# Designing a helical minibinder against FliL

This site on the flagellar protein FliL, from Candidatus Paracaedibacteraceae, posed a problem of mixed chemistry. Aliphatic and aromatic side chains on its strands lay beside a helix bearing both aromatic rings and charges, with acidic loops at the margins. A binder had to cover the nonpolar surface while accommodating the polar groups around it. The structures and binding effects described here may be plausible, but all were computed and none was measured.

Target sequence: MFFSFILQNVVAESEKKSETSTLSVETYWEVPALIIPVVKGDQVYAYVRILVQVMTKDTTSIYAYKVYYPLIQDRFFRDIYGALCDQWLPGKEPNQNTIEKRLQRVLDNLVGPDKLAVYIVNFYFYKPEKKN

Starting 67-residue binder: MSISKAPLILIKRLDKEGLKKLREKLENKNADEFIEVLKEMGFDVEDDKEEAEIAAEAMKQYAKYMQ

Predicted starting complex, target first:
Amino acid sequence: MFFSFILQNVVAESEKKSETSTLSVETYWEVPALIIPVVKGDQVYAYVRILVQVMTKDTTSIYAYKVYYPLIQDRFFRDIYGALCDQWLPGKEPNQNTIEKRLQRVLDNLVGPDKLAVYIVNFYFYKPEKKN
Amino acid sequence: MSISKAPLILIKRLDKEGLKKLREKLENKNADEFIEVLKEMGFDVEDDKEEAEIAAEAMKQYAKYMQ
């Protein structure tokens, strides 16, 4: 992320006050990737890999929320695991926008609305190959 | 066999305390060690190392967060 000009759109807009050195880690938190099994009955149908960024909705440093990081990771995993297990149908992959809205709701419940925003950076399904 | 069944079998046999113990065991193991457990259970996963690595990480996270 911080090694390439390719990511400048997100960083440049959030760090307009400082030049290219302007990758402010304090503006967002890149959550360690969530890798979640999609379980139906006795079988895992897929693994979902979700990479998200969490950022403040105002000018507050994201580090002000550091004590919440483990709780956010826990609640993200639990909520998406439950949703995927309940709502996933073969041949109908989950809508990324729907997942993002669920994650936003998790944040709002934890710290209140208007504090933190979440954005999915990468969203991928691994469908395990079945062998007899 | 798909490695998808091995994590599910472990989960179905474990209560909350068992999941905690599983998480502790997996924290000290890499994907190759997890694959060896699957082979002991009669699964051949040698051709699907990438799949085994993904499943191992998924199981580590599951054990961490679903306790």

The starting binder met the target mainly through helices 1 and 4. Each variant was made from, and compared with, the best design up to that point, called the template. Edited positions always belong to the binder.

## Helix 1 and the target's loops

The first variant changed leucine 8 to alanine and glutamate 51 to isoleucine, and predicted affinity rose sharply. In helix 1, Ala8 kept the leucine's contacts with target Asp42 and Gln43, while binder Pro7 gained contacts with target Pro37 and Val44. In helix 4, Glu51 had grazed target Pro128 and Glu129, whereas Ile51 grazed only Pro128. A smaller side chain may have let helix 1 settle closer, and removing an acid may have eased repulsion, but neither edit was tested alone. This variant became the template.

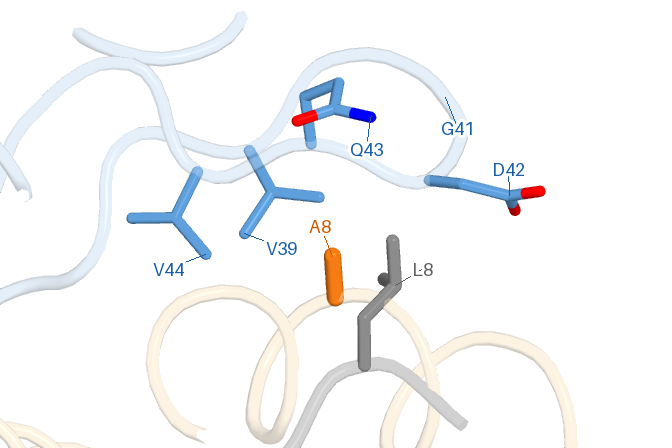
Leucine 8 to alanine near target Asp42, Gln43 and Val44, with the old side chain in gray, the new one in orange and target residues in blue. Throughout, dashed lines are the polar contacts of just the one model drawn; the description keeps to bonds found in a majority of the models.

With aspartate 48 changed to leucine, the binder was predicted to bind far worse. Asp48, in the loop before helix 4, had sat near the like charge of target Glu129, yet its replacement left the binder without a reliable placement. The contacts did not explain this, although the aspartate may have helped shape its own loop. The edit was dropped.

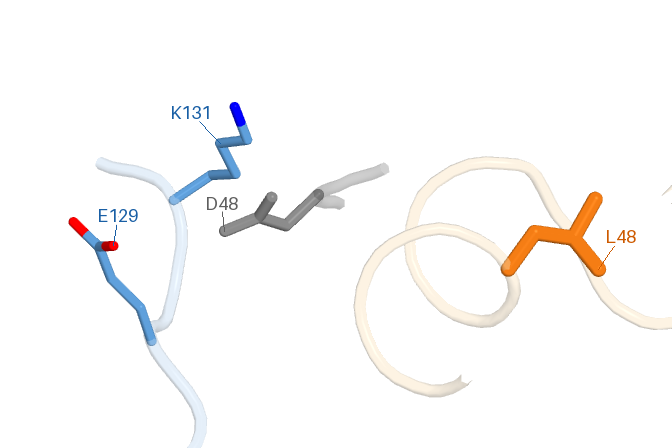
Aspartate 48 to leucine, laid onto the template's pose, with target Glu129 and Lys131.

Once isoleucine 9 was changed to lysine, the modelled hold on the target loosened greatly. Ile9 had made no consistent target contact. Lys9 reached target Asp42, and binder Ile54 picked up target Ile35, but binder Pro7 lost target Pro37 and Tyr47. The isoleucine may have helped position helix 1 within the binder, and the template kept it.

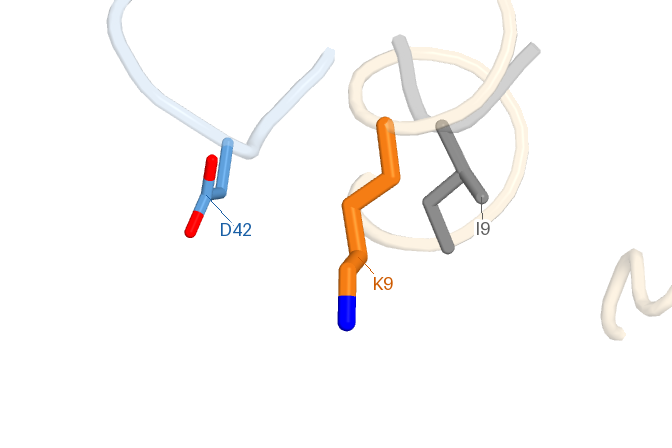
Isoleucine 9 to lysine beside target Asp42.

## Helix 4 and its flanking loops

The methionine 66 to asparagine variant was expected to bind more weakly than the template. Just beyond helix 4, Met66 had rested against target Phe77, Arg78 and Tyr81, whereas Asn66 only brushed Phe77. A short polar amide probably could not cover these rings as the long, flexible methionine had, so methionine stayed.

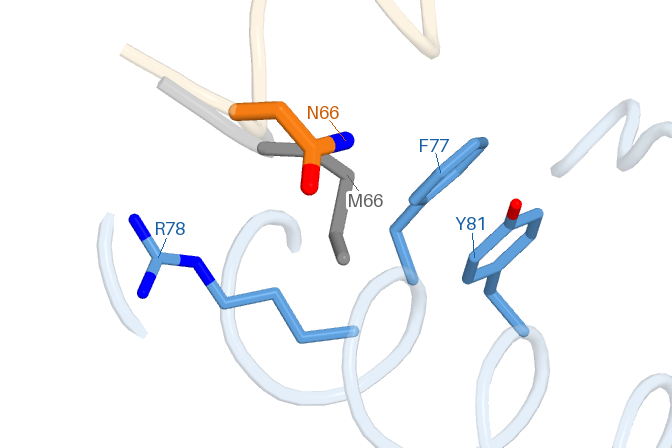
Methionine 66 to asparagine at target Phe77, Arg78 and Tyr81.

Changing tyrosine 62 to glutamate appeared highly detrimental to predicted binding. The tyrosine, in helix 4, had lain against target Phe77 and Tyr81. Glu62 still touched Tyr81 and formed a hydrogen bond to it, but lost Phe77. The binder shifted, and its Ser4 and Pro7 gave up contacts with the target's strands. The new bond was apparently a poor exchange for a broad aromatic surface, and the edit was set aside.

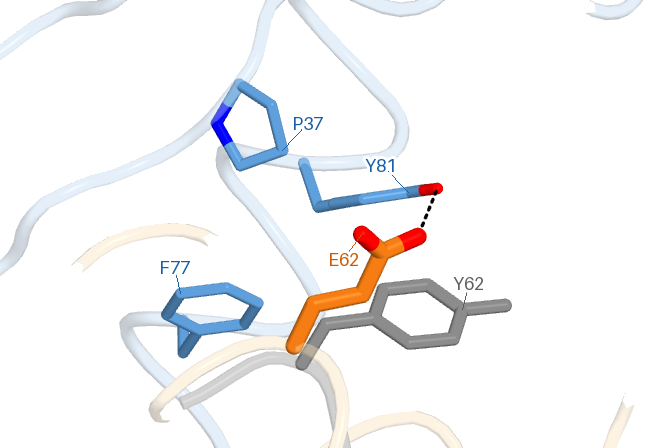
Tyrosine 62 to glutamate with target Pro37, Phe77 and Tyr81.

Predicted affinity fell steeply for the variant changing glutamate 46 to aspartate and glutamine 61 to leucine, and no dependable pose emerged. Glu46, in a loop, had only grazed target Lys131. Gln61, in helix 4, had hydrogen-bonded to the backbone of target Ala33 and Ile35 while touching Leu34, Ile35 and Phe77. Leucine cannot make those bonds, which made it the likelier cause, though the edits were not separated. Neither was kept.

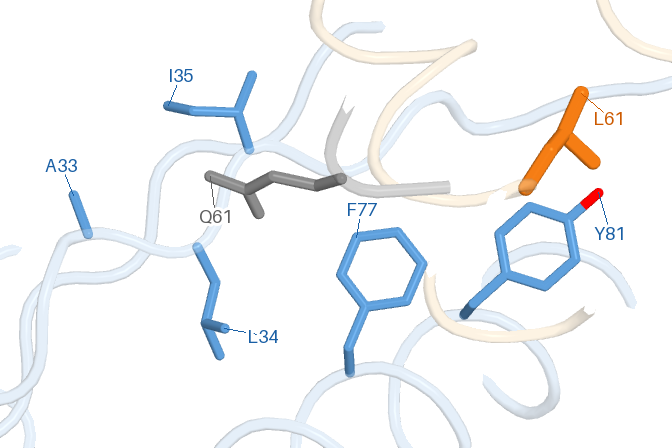
Glutamine 61 to leucine, laid onto the template's pose, with target Ala33, Leu34, Ile35 and Phe77.

As for aspartate 47 to glutamine, the variant bound worse in the model. Asp47, another loop residue, had made a marginal contact with target Lys131, and Gln47 had no lasting target contact. Losing a weak charge attraction might have mattered, but the evidence was thin. The aspartate remained.

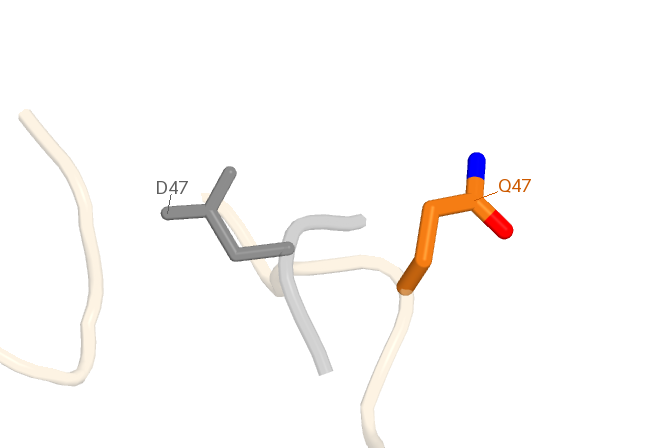
Aspartate 47 to glutamine, with the old binder laid onto the new pose and no target residue close enough to draw.

## The two helices across the site

With lysine 12 changed to proline and alanine 58 to leucine, the predicted grip weakened drastically, and the complex could not be placed with confidence. Lys12 had formed a salt bridge with target Asp42, and Ala58 had nestled against target Ile35, Pro37 and Tyr47. Proline removed the charge and could have disrupted helix 1, while leucine could have crowded a tight space under helix 4. Either might have sufficed, and both were discarded.

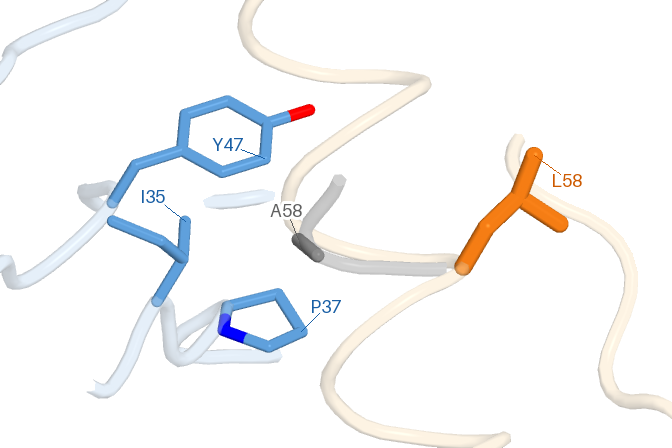
Alanine 58 to leucine, laid onto the template's pose, with target Ile35, Pro37 and Tyr47.

The lysine 5 to histidine variant was expected to show stronger binding than the template. In helix 1, Lys5 had only skimmed target Asp42, Gln43 and Val44. His5 settled against Gln43 and hydrogen-bonded to the backbone of target Val44 and Glu129, although binder Pro7 lost target Pro37. The compact ring, able to donate and accept hydrogen bonds, probably suited this backbone better than a mobile lysine. This variant became the template.

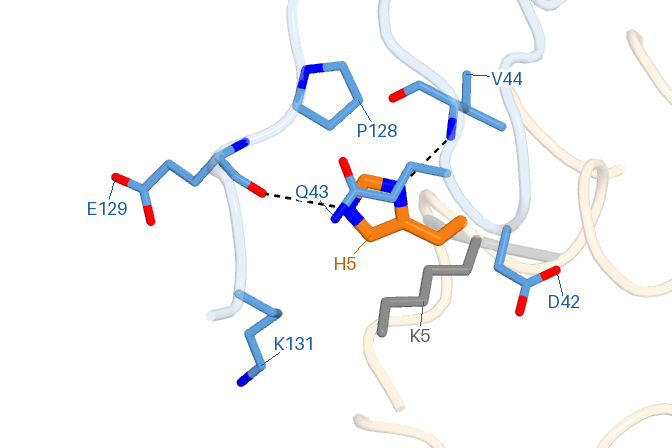
Lysine 5 to histidine among target Gln43, Val44, Pro128 and Glu129.

Changing methionine 59 to leucine appeared inconsequential for computed binding. Neither side chain at this helix 4 position consistently touched the target, and a regained contact between binder Pro7 and target Pro37 brought no clear benefit. The template was unchanged.

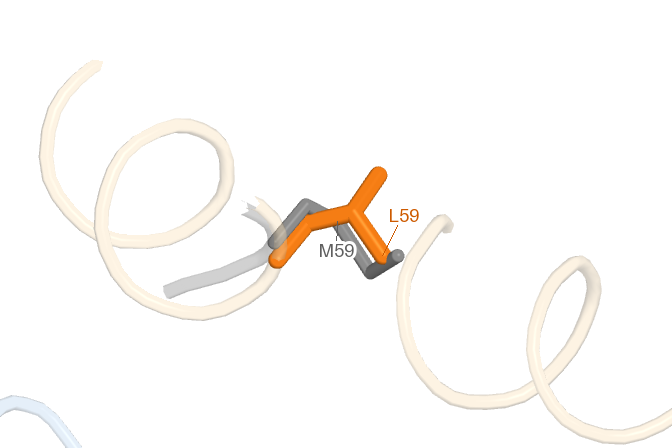
Methionine 59 to leucine, with no target residue near enough to draw.

Tyrosine 62 to glutamate was tried again on the current template, and predicted affinity dropped sharply. As before, the glutamate hydrogen-bonded to target Tyr81 but lost Phe77, and the binder moved. Binder Ser4 lost its hold on target Tyr47 and Pro128, and binder His5 left target Gln43. The repeat suggested that Tyr62 helped seat the whole binder, and it was retained.

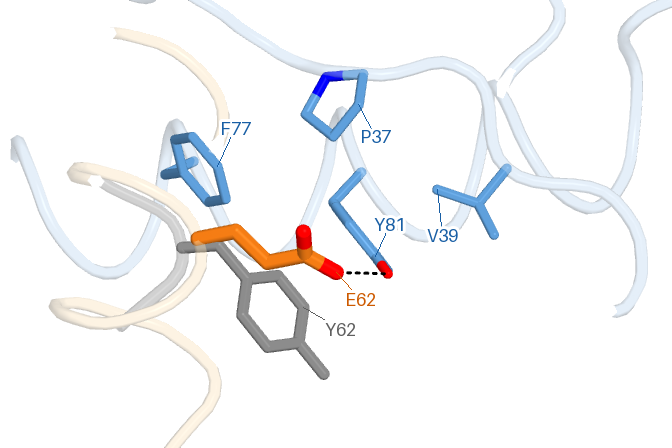
Tyrosine 62 to glutamate with target Pro37, Val39, Phe77 and Tyr81.

When alanine 8 was changed to proline and isoleucine 51 to methionine, the binder was predicted to bind much worse. Ala8 had touched target Val39, Asp42 and Gln43, whereas Pro8 touched Val44 instead. Met51 added target Tyr47 and Pro128 to the isoleucine's contact with Tyr126, but the pose shifted and binder Ser4 and His5 lost contacts. Proline may have distorted helix 1, or methionine may have pushed the binder aside. Neither was carried forward.

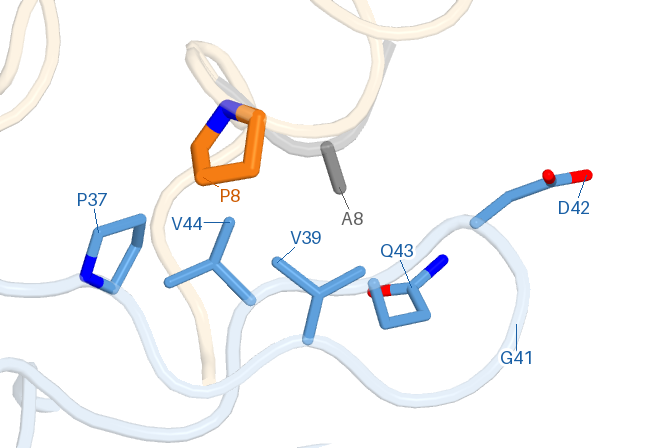
Alanine 8 to proline near target Val39, Asp42, Gln43 and Val44.

With alanine 56 changed to leucine, the modelled hold on the target tightened. Neither residue made a stable target contact, so the interface offered no explanation. Leucine may have supported helix 4 within the binder's own fold. The edit entered the template.

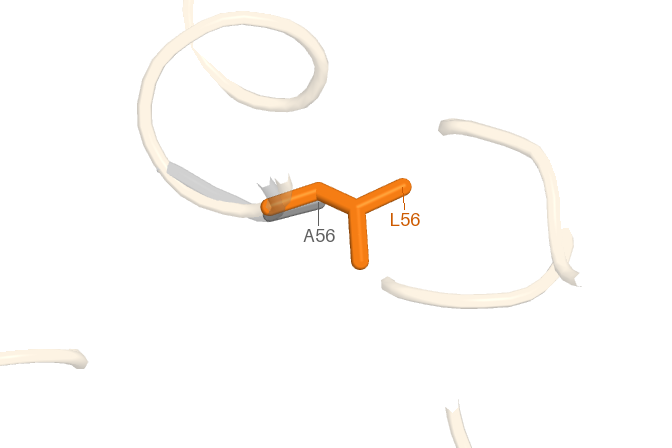
Alanine 56 to leucine, with no target residue within drawing range.

The variant changing glutamate 57 to lysine and alanine 58 to threonine was expected to bind far more weakly than the template. It gave no trustworthy pose. Glu57 had leaned on target Ile35, next to the close fit of Ala58 against Ile35, Pro37 and Tyr47. Threonine, like leucine earlier, may have been too large there, but both came with a second edit, and here the charge reversal could also have been responsible. Both edits were dropped.

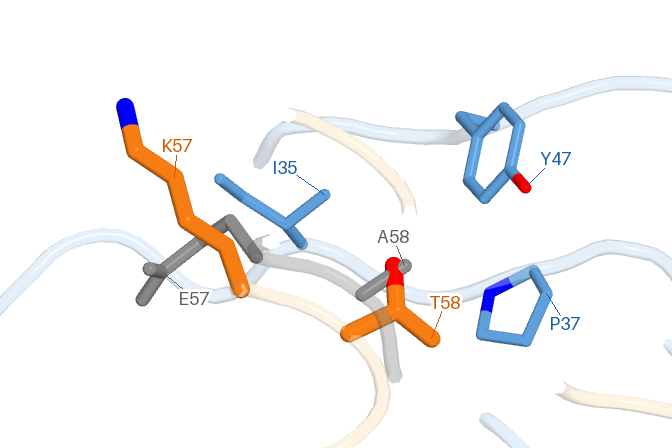
Alanine 58 to threonine and glutamate 57 to lysine, with target Ile35, Pro37 and Tyr47.

## The target's aromatic residues and the rim

Changing isoleucine 3 to tryptophan and tyrosine 62 to valine appeared detrimental to predicted binding. In helix 1, Ile3 had grazed target Tyr47, and Trp3 hydrogen-bonded to it through its own backbone. Binder Ser4 traded its bond to Tyr47 for one to target Val44, which binder His5 released. Val62 kept target Phe77 and reached Pro37, but lost Tyr81. Like glutamate, valine covered only one of the two rings, a possible cause that could not be separated from the changes in helix 1. The template stood.

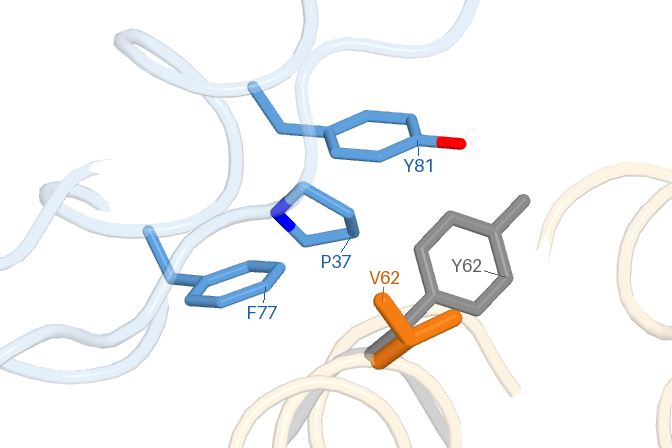
Tyrosine 62 to valine with target Pro37, Phe77 and Tyr81.

Predicted affinity for the alanine 55 to valine variant stayed about the same. Both side chains met target Tyr47 from helix 4, while binder Ala8 lost its contact with target Val39. The position seemed to tolerate a little more nonpolar bulk without rewarding it, and alanine was kept.

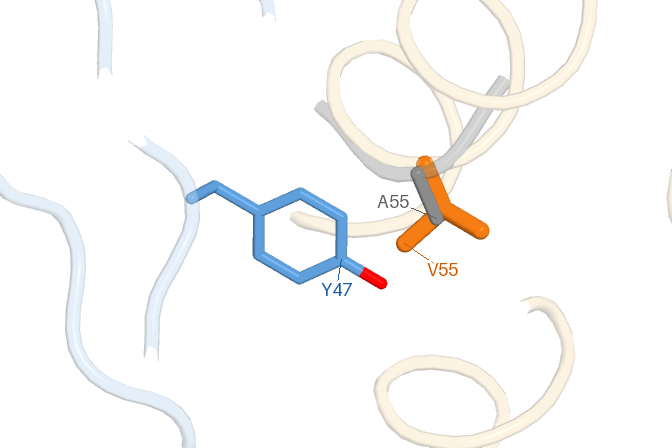
Alanine 55 to valine against target Tyr47.

With proline 7 changed to valine and alanine 55 to aspartate, the binder bound far worse in the model. Pro7 had sat firmly against target Val44 and Tyr47, which Val7 only brushed. Asp55 kept the alanine's contact with Tyr47 and added a hydrogen bond, while binder His5 lost target Gln43 and its bond to Val44. A looser helix 1 or the cost of partly burying a charge could have been responsible. Neither edit was kept.

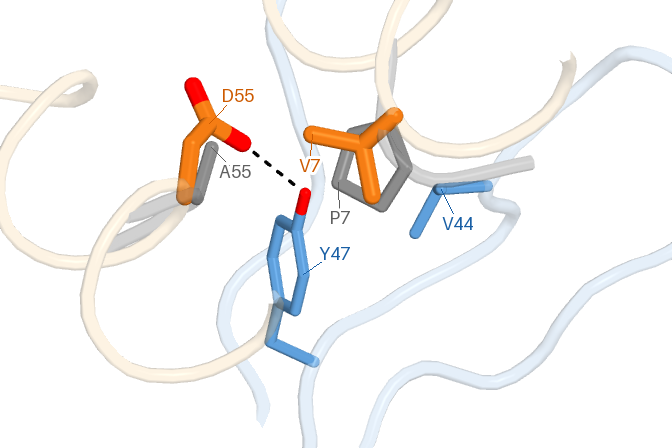
Proline 7 to valine and alanine 55 to aspartate, with target Val44 and Tyr47.

After glutamate 46 was changed to leucine, the predicted grip held about level. Neither residue at this loop position engaged the target consistently, though binder Ile54 gained a contact with target Ile35. The edit was not adopted, but this tolerance added to the suspicion that position 61 had caused the earlier paired loss.

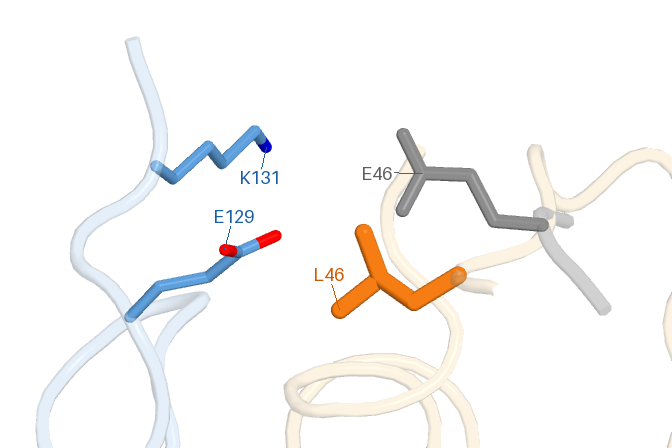
Glutamate 46 to leucine, with target Glu129 and Lys131.

The variant changing aspartate 44 to asparagine and tyrosine 65 to leucine was expected to bind more weakly than the template. Binder position 44, in a loop, had no regular target contact either way. In helix 4, Tyr65 had spanned target Gln73, Asp74 and Phe77. Leu65 kept Phe77 and the hydrogen bond from its own backbone to target Arg78, but lost Gln73 and Asp74, and binder His5 lost some contact with target Val44. Leucine's shorter reach was the likelier cause, though it was not tested alone. Both edits were left out.

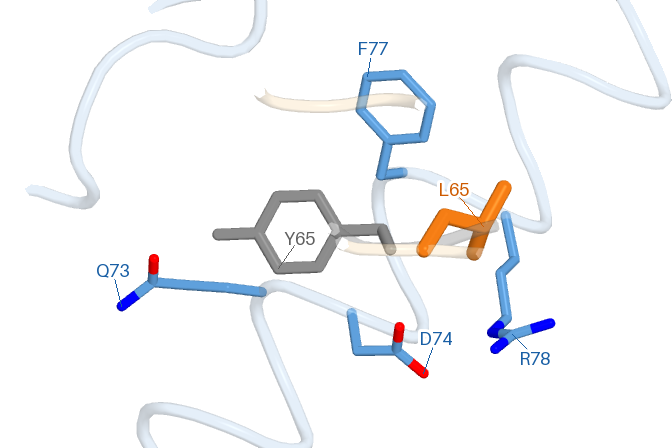
Tyrosine 65 to leucine with target Gln73, Asp74, Phe77 and Arg78.

## What the target wants

The best design overall carried four edits: lysine 5 to histidine, leucine 8 to alanine, glutamate 51 to isoleucine and alanine 56 to leucine. It was predicted to bind far better than the starting binder, with a confidently modelled interface.

Final sequence: MSISHAPAILIKRLDKEGLKKLREKLENKNADEFIEVLKEMGFDVEDDKEIAEIALEAMKQYAKYMQ

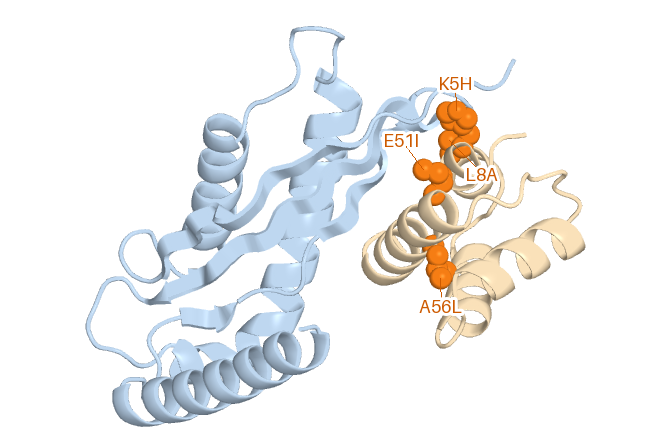
The whole final complex, with the target in pale blue, the binder in pale orange and the side chains that differ from the start as orange spheres.

In helix 1, the predictions favored compact residues close to the target. His5 bonded to the backbone of target Val44, Pro7 met Val44 and Tyr47, and Ala8 fitted against Val39, Asp42 and Gln43. Binder Ser4 added a backbone bond to target Tyr47, and binder Lys12 paired with target Asp42.

Along helix 4, they favored nonpolar residues over the target's strands, with Ile51 at target Tyr126, Ile54 and a small residue 55 at Tyr47, and Ala58 against Ile35, Pro37 and Tyr47. Binder Gln61 supplied an amide for the target backbone, and the large side chains of binder Tyr62, Tyr65 and Met66 covered the patch around target Phe77 and Tyr81. The evidence for positions 7, 8, 12, 51, 58, 61 and 65 came from paired edits and was less certain.

The predictions argued against smaller side chains over the aromatic patch and, more tentatively, against bulk at 58, charge at 55 and proline at 8 or 12. They also favored keeping binder Ile9, Asp47, Asp48 and Leu56, despite their having little or no target contact. A new hydrogen bond was no guarantee of better predicted binding when existing contacts were lost along with it.